# Editing a nanobody against YoeB

The target was the bacterial endoribonuclease YoeB: MRLVSDRSAWDDCTHWQTTDRKVLQRINTLIDAALRDPLDGIGKPEQLKYGAAGAWSRRITEEHRLVYLVDGEDLIILQARYHY

The starting nanobody, numbered sequentially along its chain: QVQLQESGGGLVQAGGSLRLSCAASGRTFSTYTMGWYRQAPGKEREFVATIAYVGLTIYADSVKGRFTISRDNAKNTVYLQMNSLKPEDTAVYYCAALDSSRGFVISTTEEDYDYWGQGTQVTVSS

Nobody measured binding here; every structure and outcome came from a structure prediction model.

## Y53W/L98R/F104I

The first mutant, Y53W/L98R/F104I, was computed to be unfavorable relative to the starting design. The binder's Y53, in CDR2, had made a backbone hydrogen bond to target Q17. In CDR3, F104 had grazed target V4 and W10, while L98 had no steady partner. The mutant could not be placed confidently, so the cause stayed open.

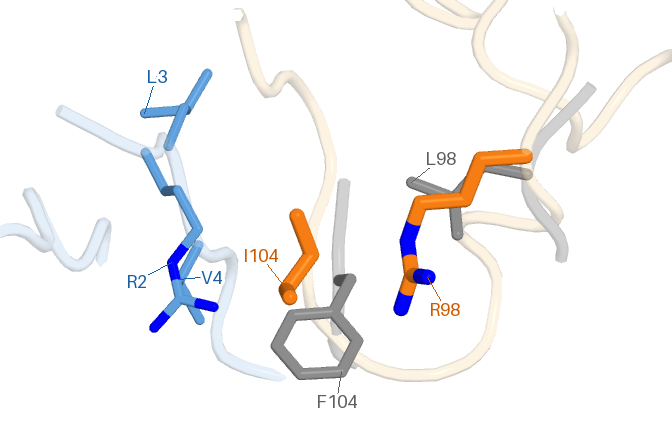
F104I and L98R near target R2, L3 and V4, with old side chains gray, new ones orange and target residues blue. Each close-up shows one of several predicted models, with close polar atoms joined by dashes; the description keeps to bonds found in a majority of the models.

## G55N/I58V/T109I

G55N/I58V/T109I was predicted to be damaging. In CDR2, the G55 backbone had bonded to target N28 and I58 had rested against target L35; CDR3's T109 only brushed target M1. No reliable pose emerged, but losing glycine's flexibility or shortening a hydrophobic contact could have hurt.

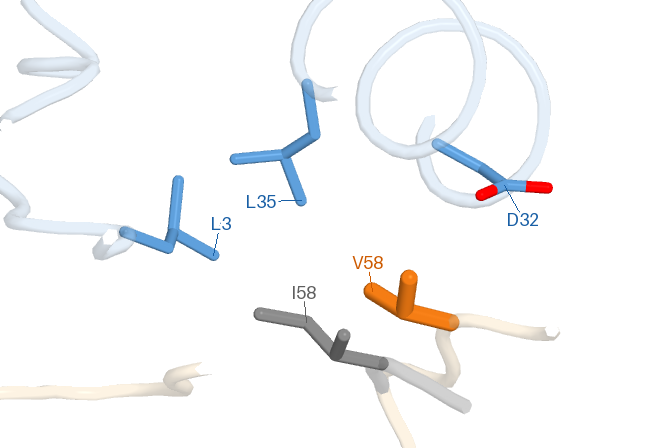
I58V beside target L3, D32 and L35.

## V105R/D112S

The CDR3 pair V105R/D112S was computed to be unfavorable. Both positions had made only glancing contact, V105 with target L3, V4 and W10, and D112 with target R2. A long, charged arginine may have suited that nonpolar patch poorly, although its placement was uncertain.

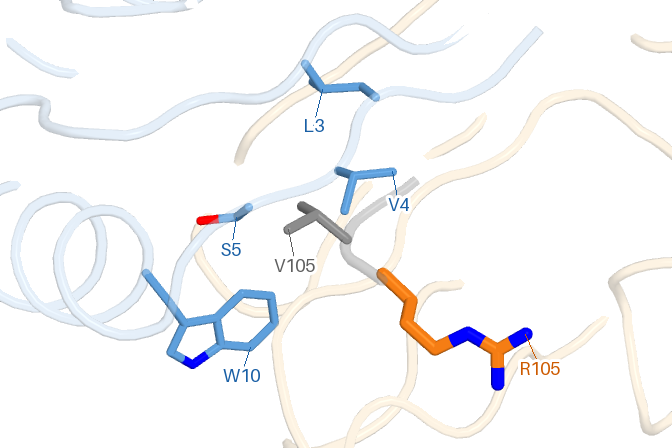
V105R overlaid on the earlier pose, with target L3, V4, S5 and W10.

## Y53L/V54S/S100F

Y53L/V54S/S100F was predicted to be strongly damaging, and the starting design remained the current lead. The binder's V54 had nestled against target W10, C13 and T14, with Y53 bonding to target Q17 and S100 skimming W10. A small polar serine plausibly gave up valine's packing, but there was no trustworthy pose to check.

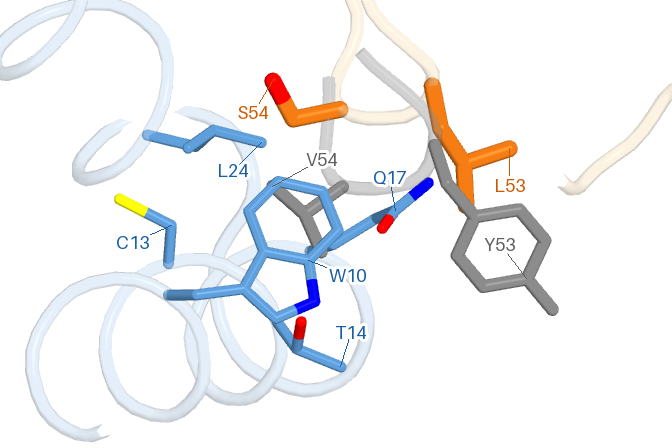
V54S and Y53L among target W10, C13, T14 and Q17.

## R102G/I106L

R102G/I106L, in CDR3, was computed to be highly favorable and became the current lead. Where R102 had lacked a steady partner, G102 formed a backbone-to-backbone hydrogen bond with target R7. L106 kept isoleucine's packing and backbone bond with target L3.

The changes spread. Binder F104 gained packing against target L3 and a backbone bond to S5. Binder L56 traded target C13 for L24, and binder A52 lost target W10. Perhaps glycine let the loop settle along the target's strand while removing a positive charge near R7, but the two edits were not tested separately.

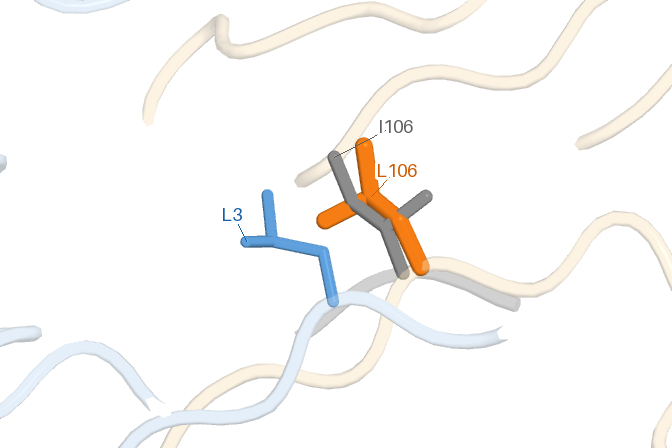
I106L against target L3.

## V54T/G102R/F104L

Against this new lead, V54T/G102R/F104L was predicted to be severely damaging. It restored arginine where glycine had bonded to target R7, put a hydroxyl into CDR2's contact with target W10, C13 and T14, and removed the ring that had lain against target L3, S5, W10 and C13. Any of these might explain why no dependable pose was found.

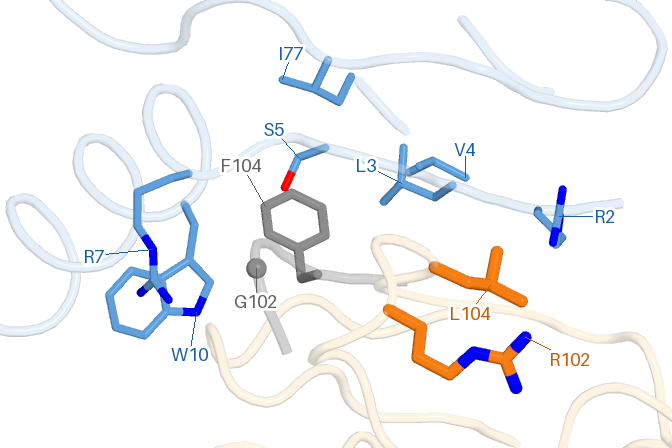
F104L and G102R overlaid on the earlier pose, with target L3, S5, R7 and W10.

## L56Q/F104W

L56Q/F104W was computed to be very unfavorable. The binder's L56 had sat against L24, N28 and I31 on a target helix, a largely hydrophobic surface for a polar glutamine to cover. Tryptophan, meanwhile, may have been too bulky for F104's place. Both ideas remained inferences, since the mutant's position was unresolved.

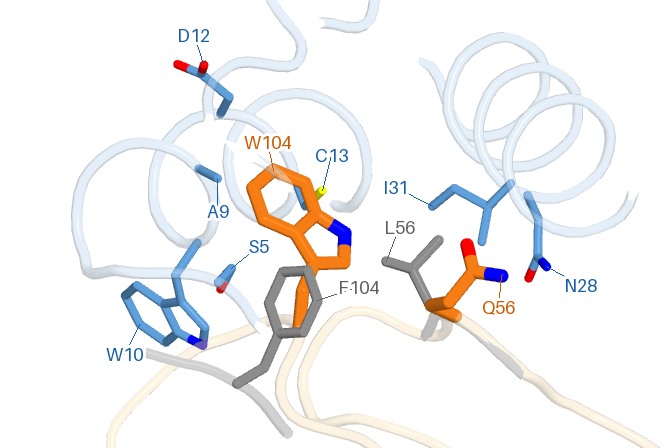
F104W and L56Q overlaid on the earlier pose, with target S5, W10, N28 and I31.

## V54G/I58V/V105R

The prediction for V54G/I58V/V105R was that it would be strongly damaging. These binder positions had all supplied nonpolar packing: V54 against target W10, C13 and T14, I58 against L35, and V105 against V4. Trimming two side chains and charging the third probably eroded that packing, and no convincing complex was modelled.

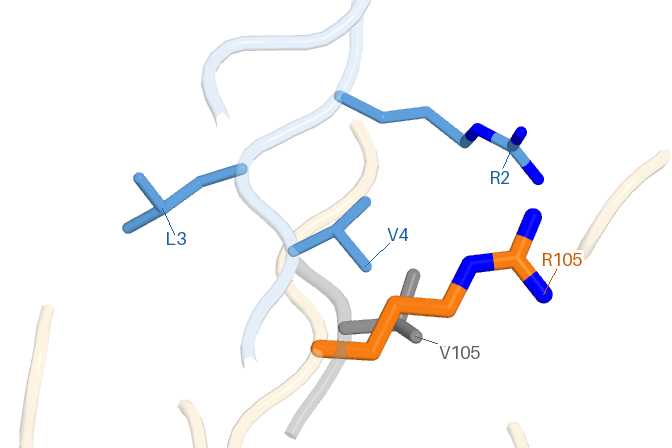
V105R overlaid on the earlier pose, with target R2, L3 and V4.

## G102V/F104T/S107T

G102V/F104T/S107T was computed to be highly unfavorable. In CDR3, G102 and F104 had paired their backbones with target R7 and S5, and S107 had leaned on target R2. Branched valine could have restricted the loop, and threonine offered much less surface than phenylalanine. The new arrangement was too uncertain to read.

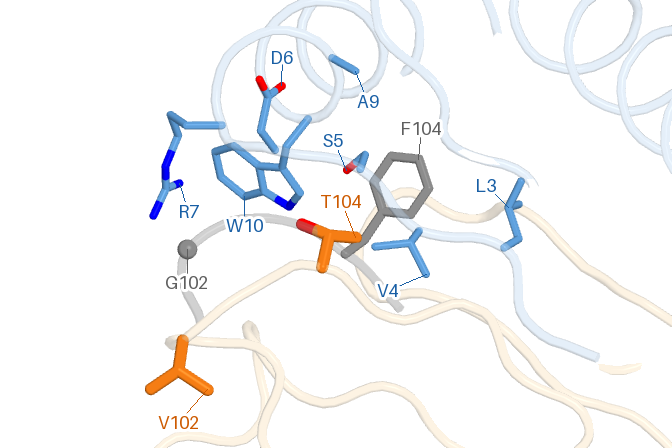
F104T and G102V overlaid on the earlier pose, with target L3, S5, R7 and W10.

## V54T/G102Y/L106D

Next came V54T/G102Y/L106D, predicted to be severely damaging. Aspartate put a charge where the binder's L106 had met hydrophobic target L3, a likely penalty. Yet the mutant also replaced the glycine bonded to target R7 and the valine beside target W10, and it yielded no credible pose, so blame could not be assigned.

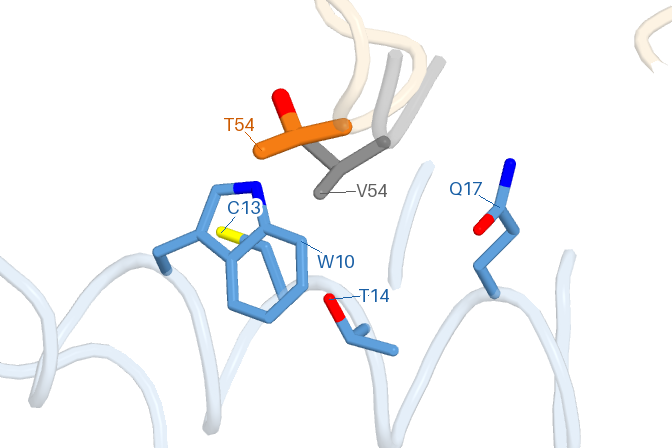
V54T overlaid on the earlier pose, with target W10, C13, T14 and Q17.

## V54I/L56V/G103D

V54I/L56V/G103D was computed to be very unfavorable. The CDR2 edits stayed hydrophobic, adding bulk near target W10 and shortening the reach toward target L24 and I31. CDR3's G103 had lain lightly along target S5, D6, R7 and W10, where aspartate might have been crowded or repelled by D6. The mutant could not be positioned reliably.

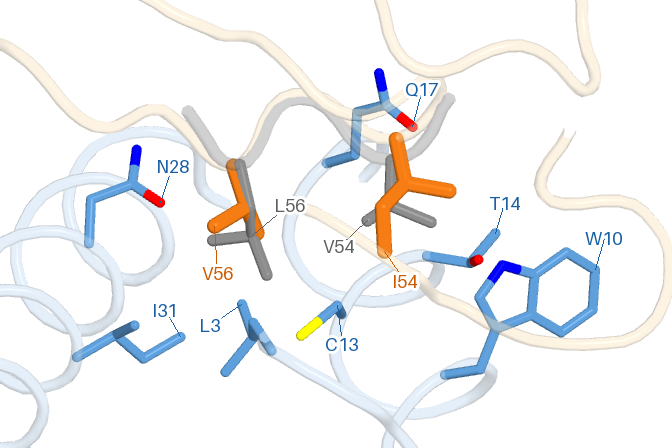
V54I and L56V near target W10, C13, N28 and I31.

## F104L/L106I/D112S

F104L/L106I/D112S was predicted to be strongly damaging. Binder I106 retained its contacts with target L3, and S112 grazed target R2 as aspartate had. But L104 now lay against R2, giving up phenylalanine's packing with target L3, S5, W10 and C13 and its bonds to S5.

CDR3 rearranged around it. G103 took up a backbone bond with target S5, and V105 bonded and packed with target L3, while S107 lost target R2 and T108 lost its backbone pairing with target M1. This suggested, without isolating it, that the ring helped hold the loop in register.

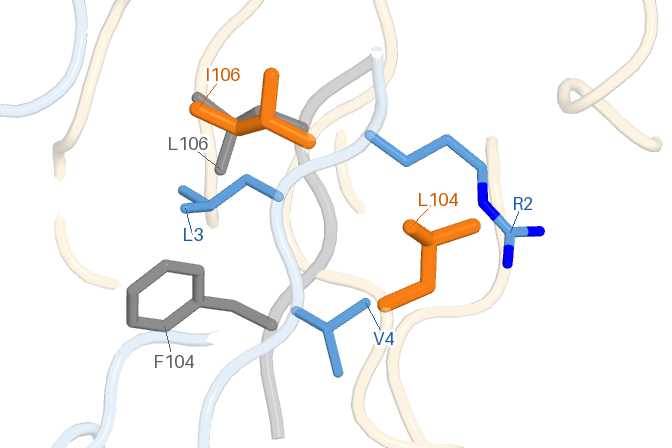
F104L and L106I near target R2, L3 and V4, with the old binder overlaid on the new pose.

## G55V/L56D

In CDR2, G55V/L56D was computed to be highly unfavorable. G55 had skirted target Q17, L24 and N28, possibly leaving little room for valine. Aspartate at binder position 56 would have faced target L24 and I31, where burying a charge should be costly. No clear pose was available to confirm either explanation.

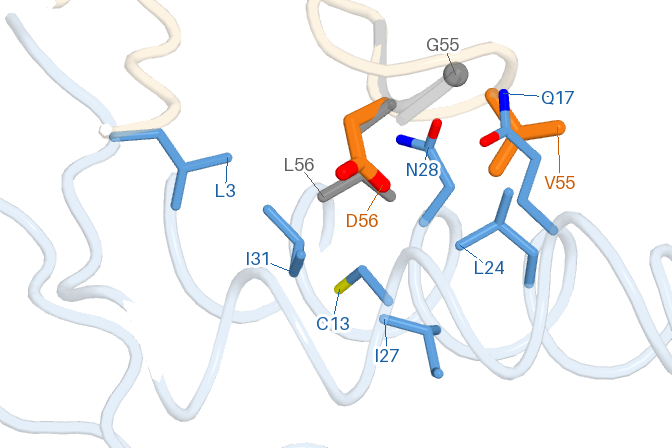
L56D and G55V overlaid on the earlier pose, with target Q17, L24, N28 and I31.

## L106M/T109N/E111K

L106M/T109N/E111K was predicted to be advantageous, and all three CDR3 edits entered the current lead. M106 preserved the backbone bond and packing with target L3, N109 brushed target M1 as threonine had, and position 111 still had no steady partner. Flexible methionine may have fitted L3 better, but the unchanged contacts did not explain the gain.

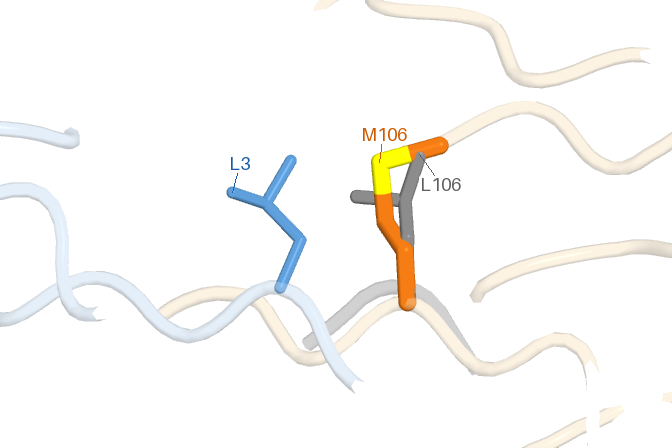
L106M against target L3.

## T31S/L56I/D99R

T31S/L56I/D99R was computed to be favorable and took over as the current lead. Like leucine, the binder's I56 covered target L24, N28 and I31, with a differently branched hydrophobic shape. Neither position 31 in CDR1 nor 99 in CDR3 made steady target contact before or after, leaving the source of the improvement unclear.

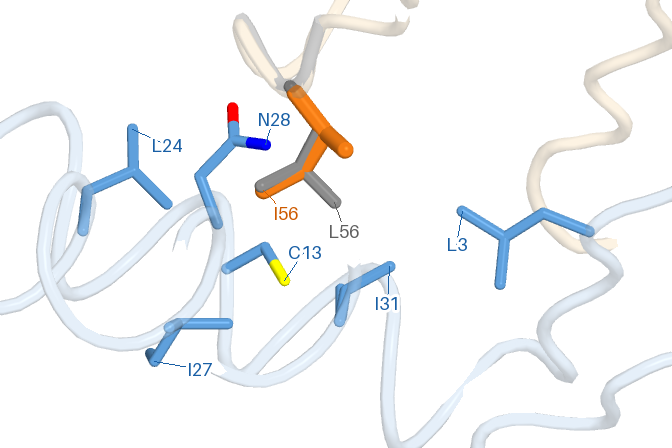
L56I beside target L24, N28 and I31.

## V54G/G102R/F104I

V54G/G102R/F104I was predicted to be severely damaging. It stripped the binder side chain facing target W10 and C13, replaced the glycine bonded to target R7, and removed the ring against target L3, S5 and W10. With several supports altered together, the lack of a dependable pose could not be traced to one.

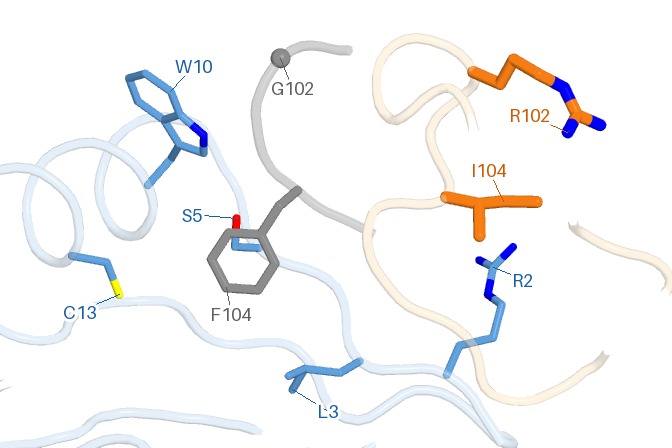
F104I and G102R overlaid on the earlier pose, with target L3, S5, W10 and C13.

## G55T/G103Q/F104Y

G55T/G103Q/F104Y was computed to be very unfavorable. The binder's G55 had lightly touched target Q17 and N28, and G103 had skimmed target S5 through R7 and W10. Tyrosine added a hydroxyl to the ring lying against target L3, S5 and W10. Every edit added bulk, so crowding was plausible, though the pose was unreliable.

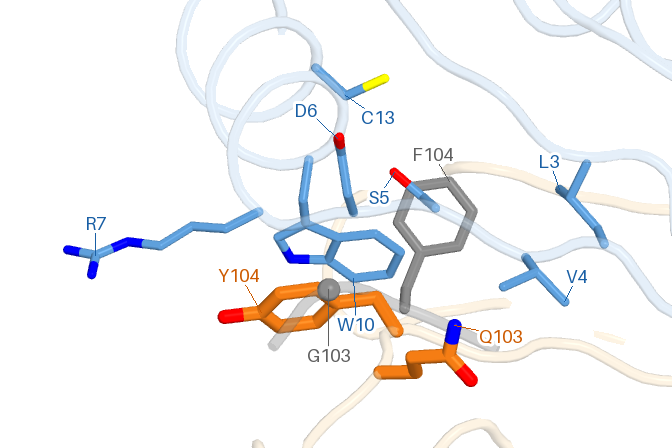
F104Y and G103Q near target L3, S5, D6, R7 and W10.

## The best design and what YoeB asked of it

The best design carried T31S/L56I/D99R/R102G/I106M/T109N/E111K and was computed to be far more favorable than the start, with a confidently predicted interface.

Its sequence: QVQLQESGGGLVQAGGSLRLSCAASGRTFSSYTMGWYRQAPGKEREFVATIAYVGITIYADSVKGRFTISRDNAKNTVYLQMNSLKPEDTAVYYCAALRSSGGFVMSTNEKDYDYWGQGTQVTVSS

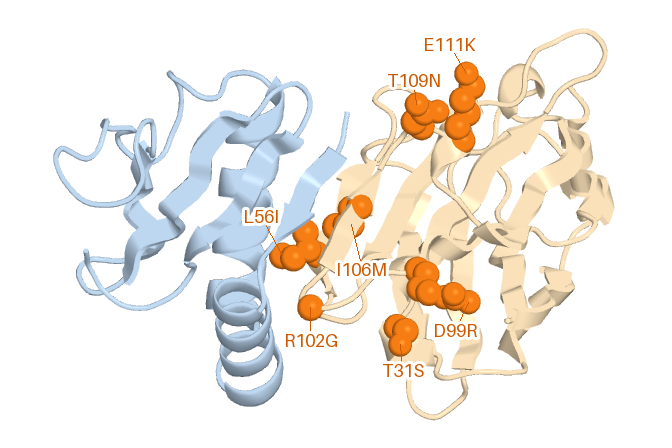
The final complex, with the target pale blue, the binder pale orange and side chains that differ from the start as orange spheres.

The predictions favored a CDR3 running along the target's N-terminal strand and its flanks, with binder G102, F104, M106 and T108 pairing backbones with target R7, S5, L3 and M1, respectively. The preferred loop had glycine at 102, phenylalanine at 104 against target L3 and W10, valine at 105 against target V4, and a hydrophobic methionine or leucine at 106 against L3.

On the target's helices, they favored aliphatic CDR2 side chains: V54 against target W10 and C13, isoleucine or leucine at 56 against target L24 and I31, and I58 against target L3 and L35. Binder Y53 also rested on W10, and hydrogen bonds linked Y53 and V54 to target Q17, and binder T57 to target N28.

They argued against replacing the binder's F104 or V54, enlarging its glycines at 55, 102 and 103, or putting polar or charged side chains at 56, 105 and 106. Because every mutant combined edits, these were recurring patterns in the predictions rather than isolated effects.